User: The target is a globin from Alphaproteobacteria: MSDEKTITLYEAIGGDATVKALVHRFYQLMDTLPEAAHCRAIHPADLTESEEKFYDYITGYLGGPPVYMQKRGHPMLRRRHFVAEIGPQERDEWLLCFRRAMDETIAHEKLREIIGTPIEKLAHHMQNKE

The starting design is a nanobody: QVQLVESGGGMVQPGGSLRLSCAASGFTVRDNDMSWVRRAPGKGPEWVSDISPYRGYTWYADSVKGRFTISRDNAKNTLYLQMNSLKPEDTALYYCARLIYRGNFVTIHWGQGTQVTVSS

A model of the two together, with the target as the first chain:
């Protein structure tokens, strides 16, 4: 006799603990990797608020609690604070940090692919000025 | 109706080998993302290995890579996990799972599991 359960991507990767680790590692890499220097330069000196906003966003993106919507309201999503107006170099560095952070915090390759592909596409949409 | 029946578990000494089987009915193994998931005492579920639809690309958790091999026999509609060089940390209830990814959701169908115990 087989059972069935539908879970969110949030649950599948390990829930809150994993999302916190992912987001924290993402900004650690951005803050420290020479390869991400241009992306780092367009972020505030203090990354605390950036980390909180991205944590809230990613939690909702993965199907977790809707913390971003509850805290910040829907209309603010159109200009996402974690992805400022950026050129191709900053975008590529942003994606490098995100991909590296996923590799270090999400063990399951298929889940990393499912999570990462829409984010990569979204990052390209932020380039619509060019 | 979807059914998954795991078998092949048991007690084995460290360094030993076991082959787990998962007989599937109600769907075609070849057409689905299939996985082995284990739950050790006092721990949450851990993804062990996957095999993709059709081409059969495989993935393994770092903790088992090089020791475990996932495979399937599409004619028998059966999934396998060959476990070599077993360690006490591999002790767990092993589930065969069918995974359906849709949006930000994963639907998991799994069987009752088969117990693997690695101890002296």
């Amino acid at each position: 006799m087989s059972d069935e359960k539908t879970i969110t991507l949030y649950e599948a990767i390990g829930g809150d603990a994993t999302v916190k680790a992912l987001v924290h590692r993402f900004y650690q890499l951005m803050d420290t990797l020479p390869e991400a220097a241009h992306c780092r330069a367009i972020h505030p000196a203090d990354l605390t608020e950036s980390e909180e906003k991205f944590y809230d966003y990613i939690t909702g993106y993965l199907g977790g609690p809707p913390v971003y919507m509850q805290k910040r309201g829907h209309p603010m999503l159109r200009r996402r604070h974690f992805v400022a107006e950026i050129g191709p170099q900053e975008r590529d560095e942003w994606l490098l940090c995100f991909r590296r952070a996923m590799d270090e915090t999400i063990a399951h390759e298929k889940l990393r692919e499912i999570i990462g592909t829409p984010i990569e596409k979204l990052a390209h949409h932020m380039q619509n000025k060019e | 109706q979807v059914q998954l029946v795991e078998s092949g578990g048991g007690m084995v000494q460290p360094g030993g080998s076991l082959r787990l089987s998962c007989a599937a009915s109600g769907f075609t193994v070849r057409d689905n993302d299939m996985s082995w998931v284990r739950r050790a005492p006092g721990k949450g579920p851990e993804w062990v290995s996957d095999i993709s639809p059709y081409r059969g690309y495989t993935w393994y958790a770092d903790s088992v890579k090089g020791r475990f091999t996932i495979s399937r026999d599409n004619a028998k509609n059966t999934l396998y996990l060959q476990m070599n060089s077993l360690k006490p940390e591999d002790t767990a209830l092993y589930y065969c799972a069918r995974l359906i990814y849709r949006g930000n959701f994963v639907t998991i169908h799994w069987g009752q599991g088969t117990q693997v115990t690695v101890s002296s």

How does it sit on the target?

Expert: It has no reliably predicted position. Nothing here is measured in a lab: both the structures and the verdicts on edits come from computational prediction. Residues are numbered sequentially along each chain, rather than by an antibody scheme.

User: What does Ile108Ser do in the binder's CDR3?

Expert: With the start unplaced, Ile108 has no contacts to describe. The candidate ranks lower, so the start remains the running best. It also lacks a dependable pose, leaving the drop unexplained.

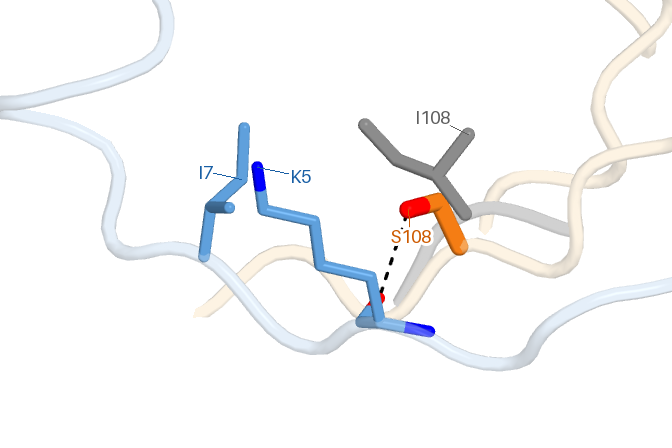
Binder edit Ile108Ser near target Lys5 and Ile7, with the old side chain gray, the new one orange and target residues blue. The close-ups each come from a single predicted structure, whose polar contacts are dashed; a bond that most other predictions lack is treated as absent in the text.

User: What about Trp59Tyr in CDR2 with Val106Ile in CDR3?

Expert: Neither old residue has an assignable contact. This candidate ranks far higher and becomes the running best, now with a defined pose. Tyr59 rests against target Glu109 and Lys110. Ile106 forms a backbone-to-backbone hydrogen bond with target Ile7 and packs against Leu9. Its extra carbon may improve that hydrophobic fit, but the credit belongs to the pair.

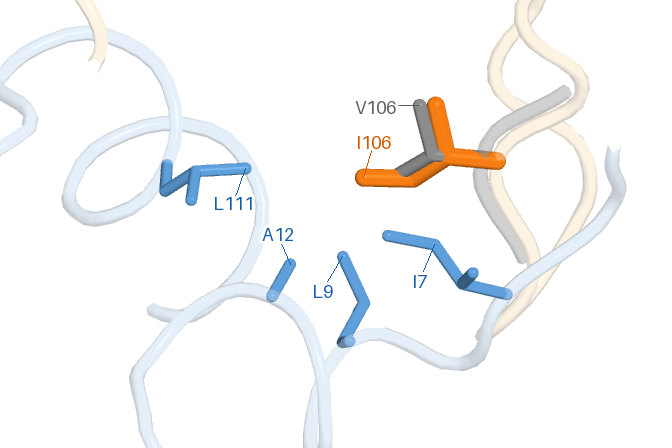
Val106Ile beside target Ile7, Leu9, Ala12 and Leu111.

User: With those two kept, how does Phe105Leu fare?

Expert: Phe105, in CDR3, lies against target Thr6 and Thr8. The edit is computed to be favorable and carries forward. Leu105 touches the same threonines, so the contacts alone don't explain the gain; a smaller side chain may settle more easily on this strand.

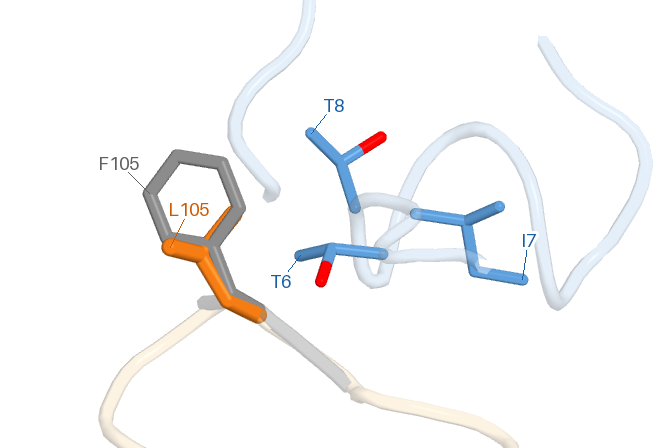
Phe105Leu alongside target Thr6, Ile7 and Thr8.

User: And Ser52Tyr together with His109Asn?

Expert: Ser52 in CDR2 grazes target Lys110, while His109 in CDR3 both packs against and hydrogen-bonds to target Glu4. The pair ranks lower and is dropped. Tyr52 leans on Lys110 and hydrogen-bonds to target Glu113, while Asn109 keeps the Glu4 bond without the packing. Bulk at 52 or lost packing at 109 could outweigh the added bond.

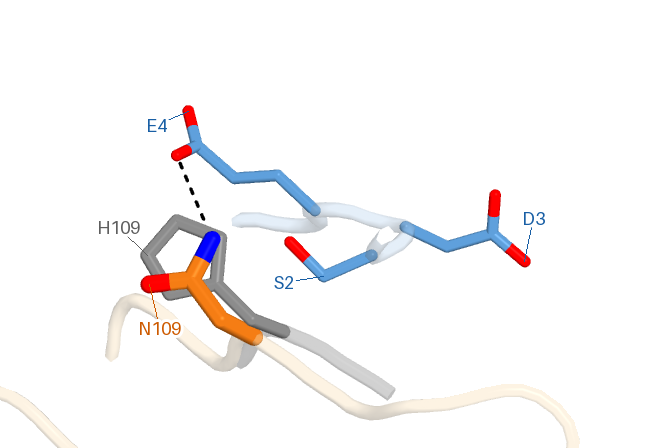
His109Asn with target Ser2, Asp3 and Glu4.

User: What happens with Asp50Leu and Ser52Phe, both in CDR2?

Expert: Asp50 hydrogen-bonds to and rests against target His108, and Ser52 brushes target Lys110. The combination is computed to be strongly unfavorable, so the running best stands. The nanobody can no longer be placed reliably. Two larger hydrophobic groups probably suit this polar patch poorly, though their effects can't be separated.

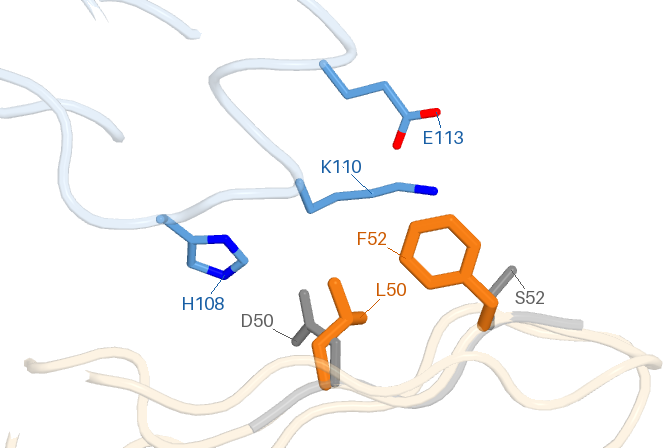
Asp50Leu and Ser52Phe with target His108, Lys110 and Glu113.

User: How about Ile106Val with Thr107Ile in CDR3?

Expert: Ile106 has its backbone bond to target Ile7 and its contact with Leu9. Thr107 touches target Glu4 and hydrogen-bonds to Thr6. The candidate ranks lower, and neither edit is kept. Val106 retains the backbone bond but no longer reaches Leu9, while Ile107 touches Glu4 and Thr6 without the hydrogen bond. Either loss might account for the decline.

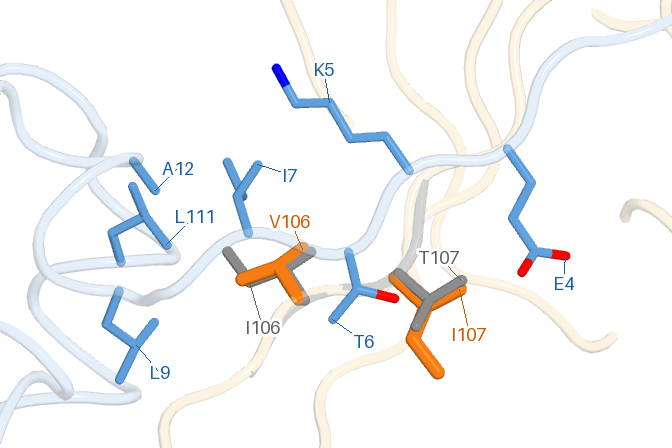
Ile106Val and Thr107Ile near target Glu4, Thr6, Ile7 and Leu9.

User: What does Tyr57Lys do?

Expert: Tyr57, in CDR2, makes no consistent contact with the target. The lysine candidate ranks higher and is the new running best. Lys57 forms a salt bridge with target Glu113. Nearby, binder Ser52 gains a hydrogen bond to target Lys110, and binder Tyr59 gains packing against Lys110 and Glu113. A complementary charge plausibly helps seat the whole loop against this helix.

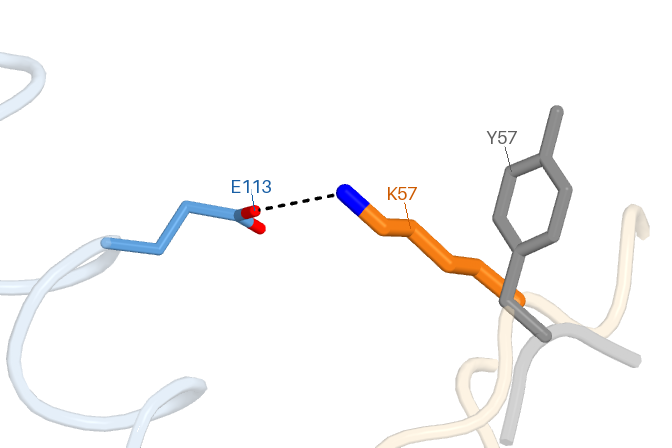
Tyr57Lys and target Glu113.

User: On that background, what about Asp33Asn and Asp50Asn?

Expert: Asp33 in CDR1 makes a salt bridge with target Lys110, and Asp50 hydrogen-bonds to target His108. Neutralizing both is computed to be unfavorable, so the aspartates stay. Asn33 hardly reaches Lys110, and Asn50 lies against His108 and Lys110 without the hydrogen bond. Binder Tyr60 gains a backbone hydrogen bond to target Glu109, while binder Gln3 loses contact with target Met1. This patch seems to prefer negative charge, at one position or both.

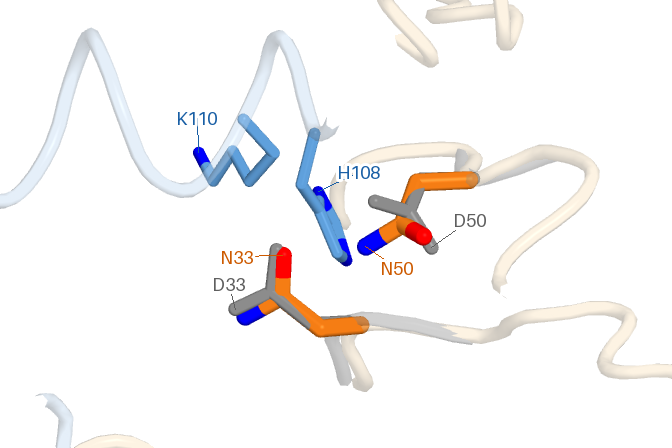
Asp33Asn and Asp50Asn beside target His108 and Lys110.

User: How do Tyr101Asn and Gly103Leu fare in CDR3?

Expert: Tyr101 packs against target Lys110 and Ile114, and Gly103 just skims target Leu9. This candidate ranks far lower and is set aside. Asn101 keeps only Ile114, and Leu103 still scarcely meets Leu9. Elsewhere, binder Ser52 and Asn104 lose their hydrogen bonds to target Lys110 and Tyr61, respectively, and binder Gln3 leaves target Met1. Removing the ring may loosen the interface, though replacing a flexible glycine could also contribute.

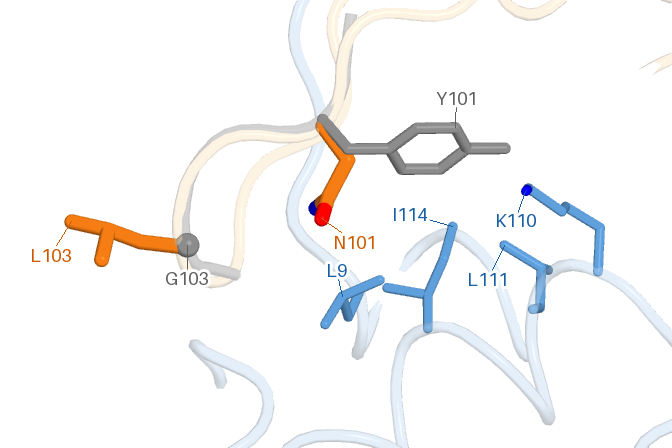
Tyr101Asn and Gly103Leu among target Leu9, Lys110, Leu111 and Ile114.

User: And Ser52Leu alone?

Expert: In the running best, Ser52 hydrogen-bonds to target Lys110. Leucine is computed to be strongly unfavorable, so serine stays. Leu52 touches Lys110 but has no hydroxyl to bond with it, and binder Gln3 loses target Met1. Together with the tyrosine and phenylalanine candidates, this suggests that the position needs something small and polar.

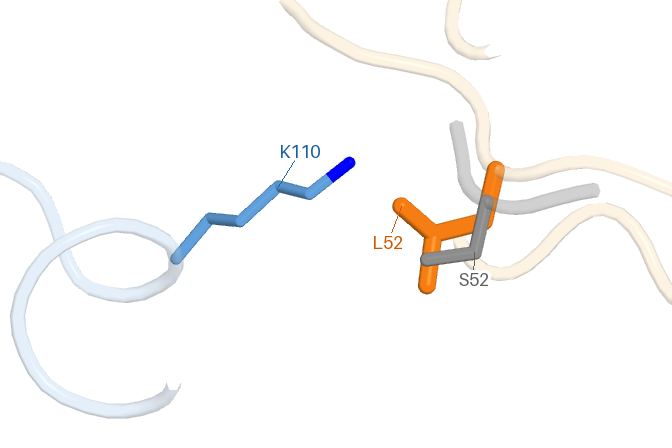
Ser52Leu next to target Lys110.

User: What comes of Tyr59Trp with Asn104Arg?

Expert: Tyr59 lies across target Glu109, Lys110 and Glu113, hydrogen-bonding to the last. Asn104, in CDR3, touches target Leu9, Leu62 and Gly63, pairs backbones with Leu9, and hydrogen-bonds to the backbone of Tyr61. The candidate ranks lower, leaving the running best unchanged. Trp59 loses Glu113, and binder Ser52 loses its Lys110 bond. Arg104 keeps the backbone pairing but stops packing against Leu9, and bonds to target Gly60's backbone instead of Tyr61's. The lost CDR2 bonds are a plausible cause, but arginine may share the responsibility.

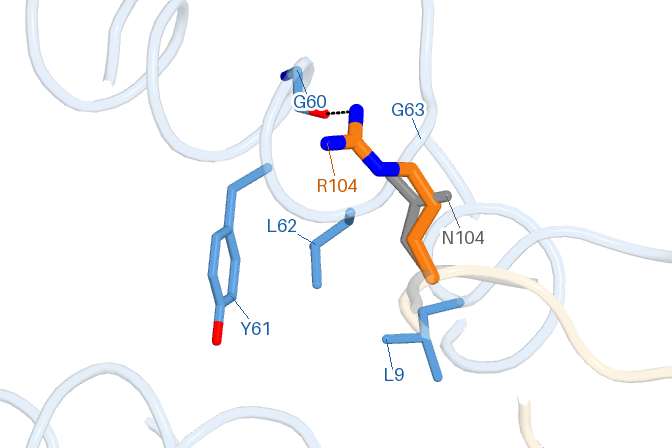
Asn104Arg with target Leu9, Gly60, Tyr61, Leu62 and Gly63.

User: How does Tyr101His compare?

Expert: Tyr101 spans target Lys110 and Ile114. With histidine there, the design ranks far lower, and tyrosine is retained. His101 touches only Ile114, and binder Asn104 again loses its bond to target Tyr61. As with asparagine, the smaller side chain misses Lys110, suggesting that tyrosine's reach matters and an aromatic ring alone is not enough.

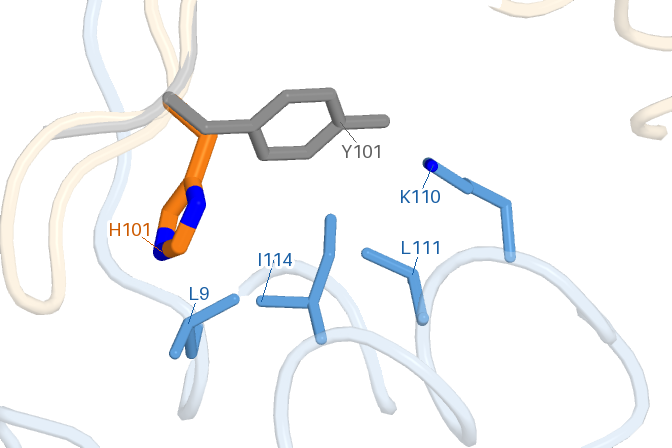
Tyr101His among target Leu9, Lys110, Leu111 and Ile114.

User: What about Ile106Asn?

Expert: Ile106 pairs its backbone with target Ile7 and nestles against Leu9. The edit is computed to be highly unfavorable and is not kept. No trustworthy pose remains. Asparagine is similar in size but polar, so it probably fits poorly among the hydrophobic side chains here.

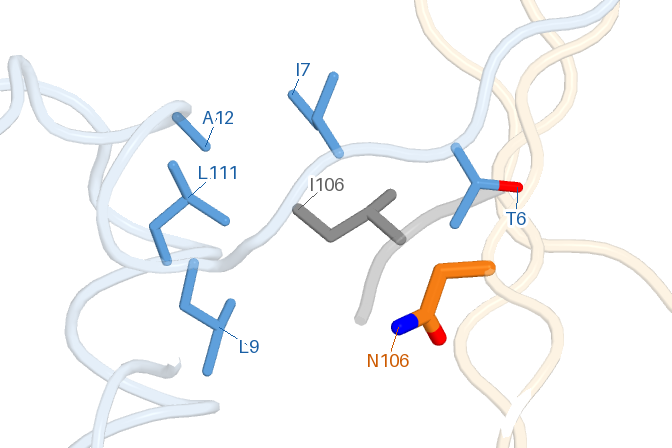
Ile106Asn, overlaid on the running best's pose, with target Thr6, Ile7, Leu9, Ala12 and Leu111.

User: What does Asn104Tyr do?

Expert: Asn104 touches target Leu9, Leu62 and Gly63 and bonds to the backbones of Leu9 and Tyr61. The candidate ranks about level, so the running best keeps asparagine. Tyr104 preserves those contacts except the Tyr61 bond, and it picks up target Thr8 as binder Leu105 loses it. The gains and losses may simply cancel.

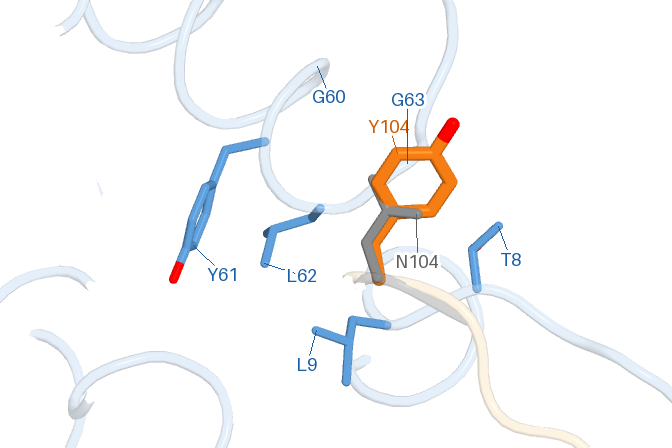
Asn104Tyr near target Thr8, Leu9, Tyr61, Leu62 and Gly63.

User: And Thr107Asp?

Expert: Thr107 rests against target Glu4 and hydrogen-bonds to Thr6. The edit is computed to be roughly neutral and is not carried forward. Asp107 keeps the Thr6 bond without the Glu4 packing. The bond may therefore matter more, which would also fit the earlier candidate containing Ile107.

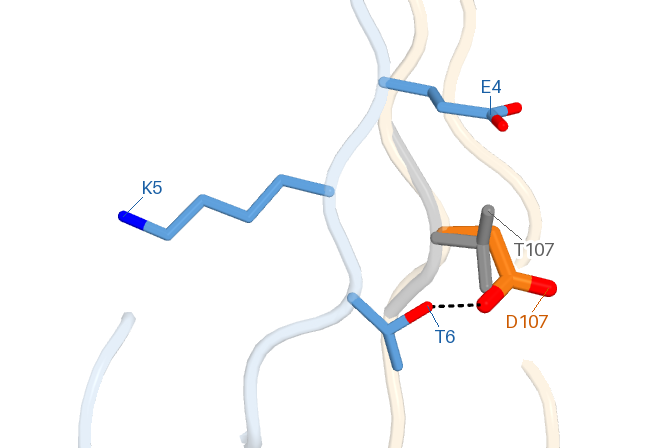
Thr107Asp alongside target Glu4, Lys5 and Thr6.

User: Which design is best overall?

Expert: The one carrying Tyr57Lys, Trp59Tyr, Phe105Leu and Val106Ile ranks far higher than the start and has a confidently predicted interface: QVQLVESGGGMVQPGGSLRLSCAASGFTVRDNDMSWVRRAPGKGPEWVSDISPYRGKTYYADSVKGRFTISRDNAKNTLYLQMNSLKPEDTALYYCARLIYRGNLITIHWGQGTQVTVSS

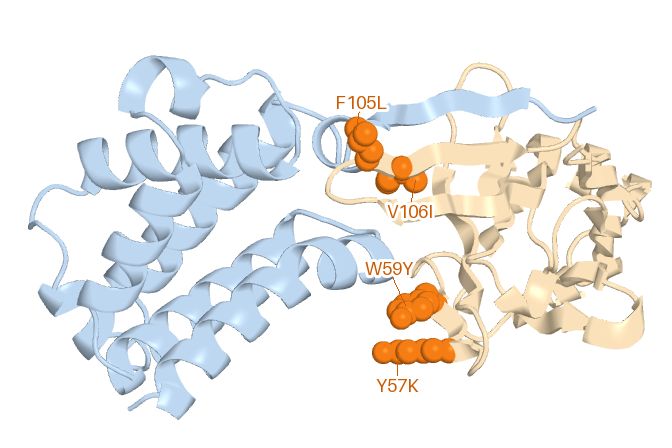
The whole final complex, with the target pale blue, the binder pale orange and side chains that differ from the start as orange spheres.

User: What does this target want from a binder?

Expert: The predictions favor a binder that runs along the target's N-terminal strand, with binder Asn104, Ile106, Ile108 and Trp110 pairing backbones with target Leu9, Ile7, Lys5 and Asp3, respectively. Along that binder stretch, they favor hydrophobic isoleucine at 106, leucine over phenylalanine at 105, and probably a hydrogen-bonding side chain at 107. Position 104 accepts asparagine or tyrosine.

Around target His108 to Ile114, they favor matched charges and hydrogen bonds: binder Asp33 and Ser52 for target Lys110, binder Asp50 for target His108, and binder Lys57 and Tyr59 for target Glu113. Binder Tyr101 adds a side chain long enough to cover both target Lys110 and Ile114.

The clearest things to avoid in the binder, judging from single edits, are hydrophobic bulk at 52, a shorter side chain at 101 and a polar one at 106. Removing the negative charges at 33 and 50 also looks costly, though that evidence comes only from paired edits.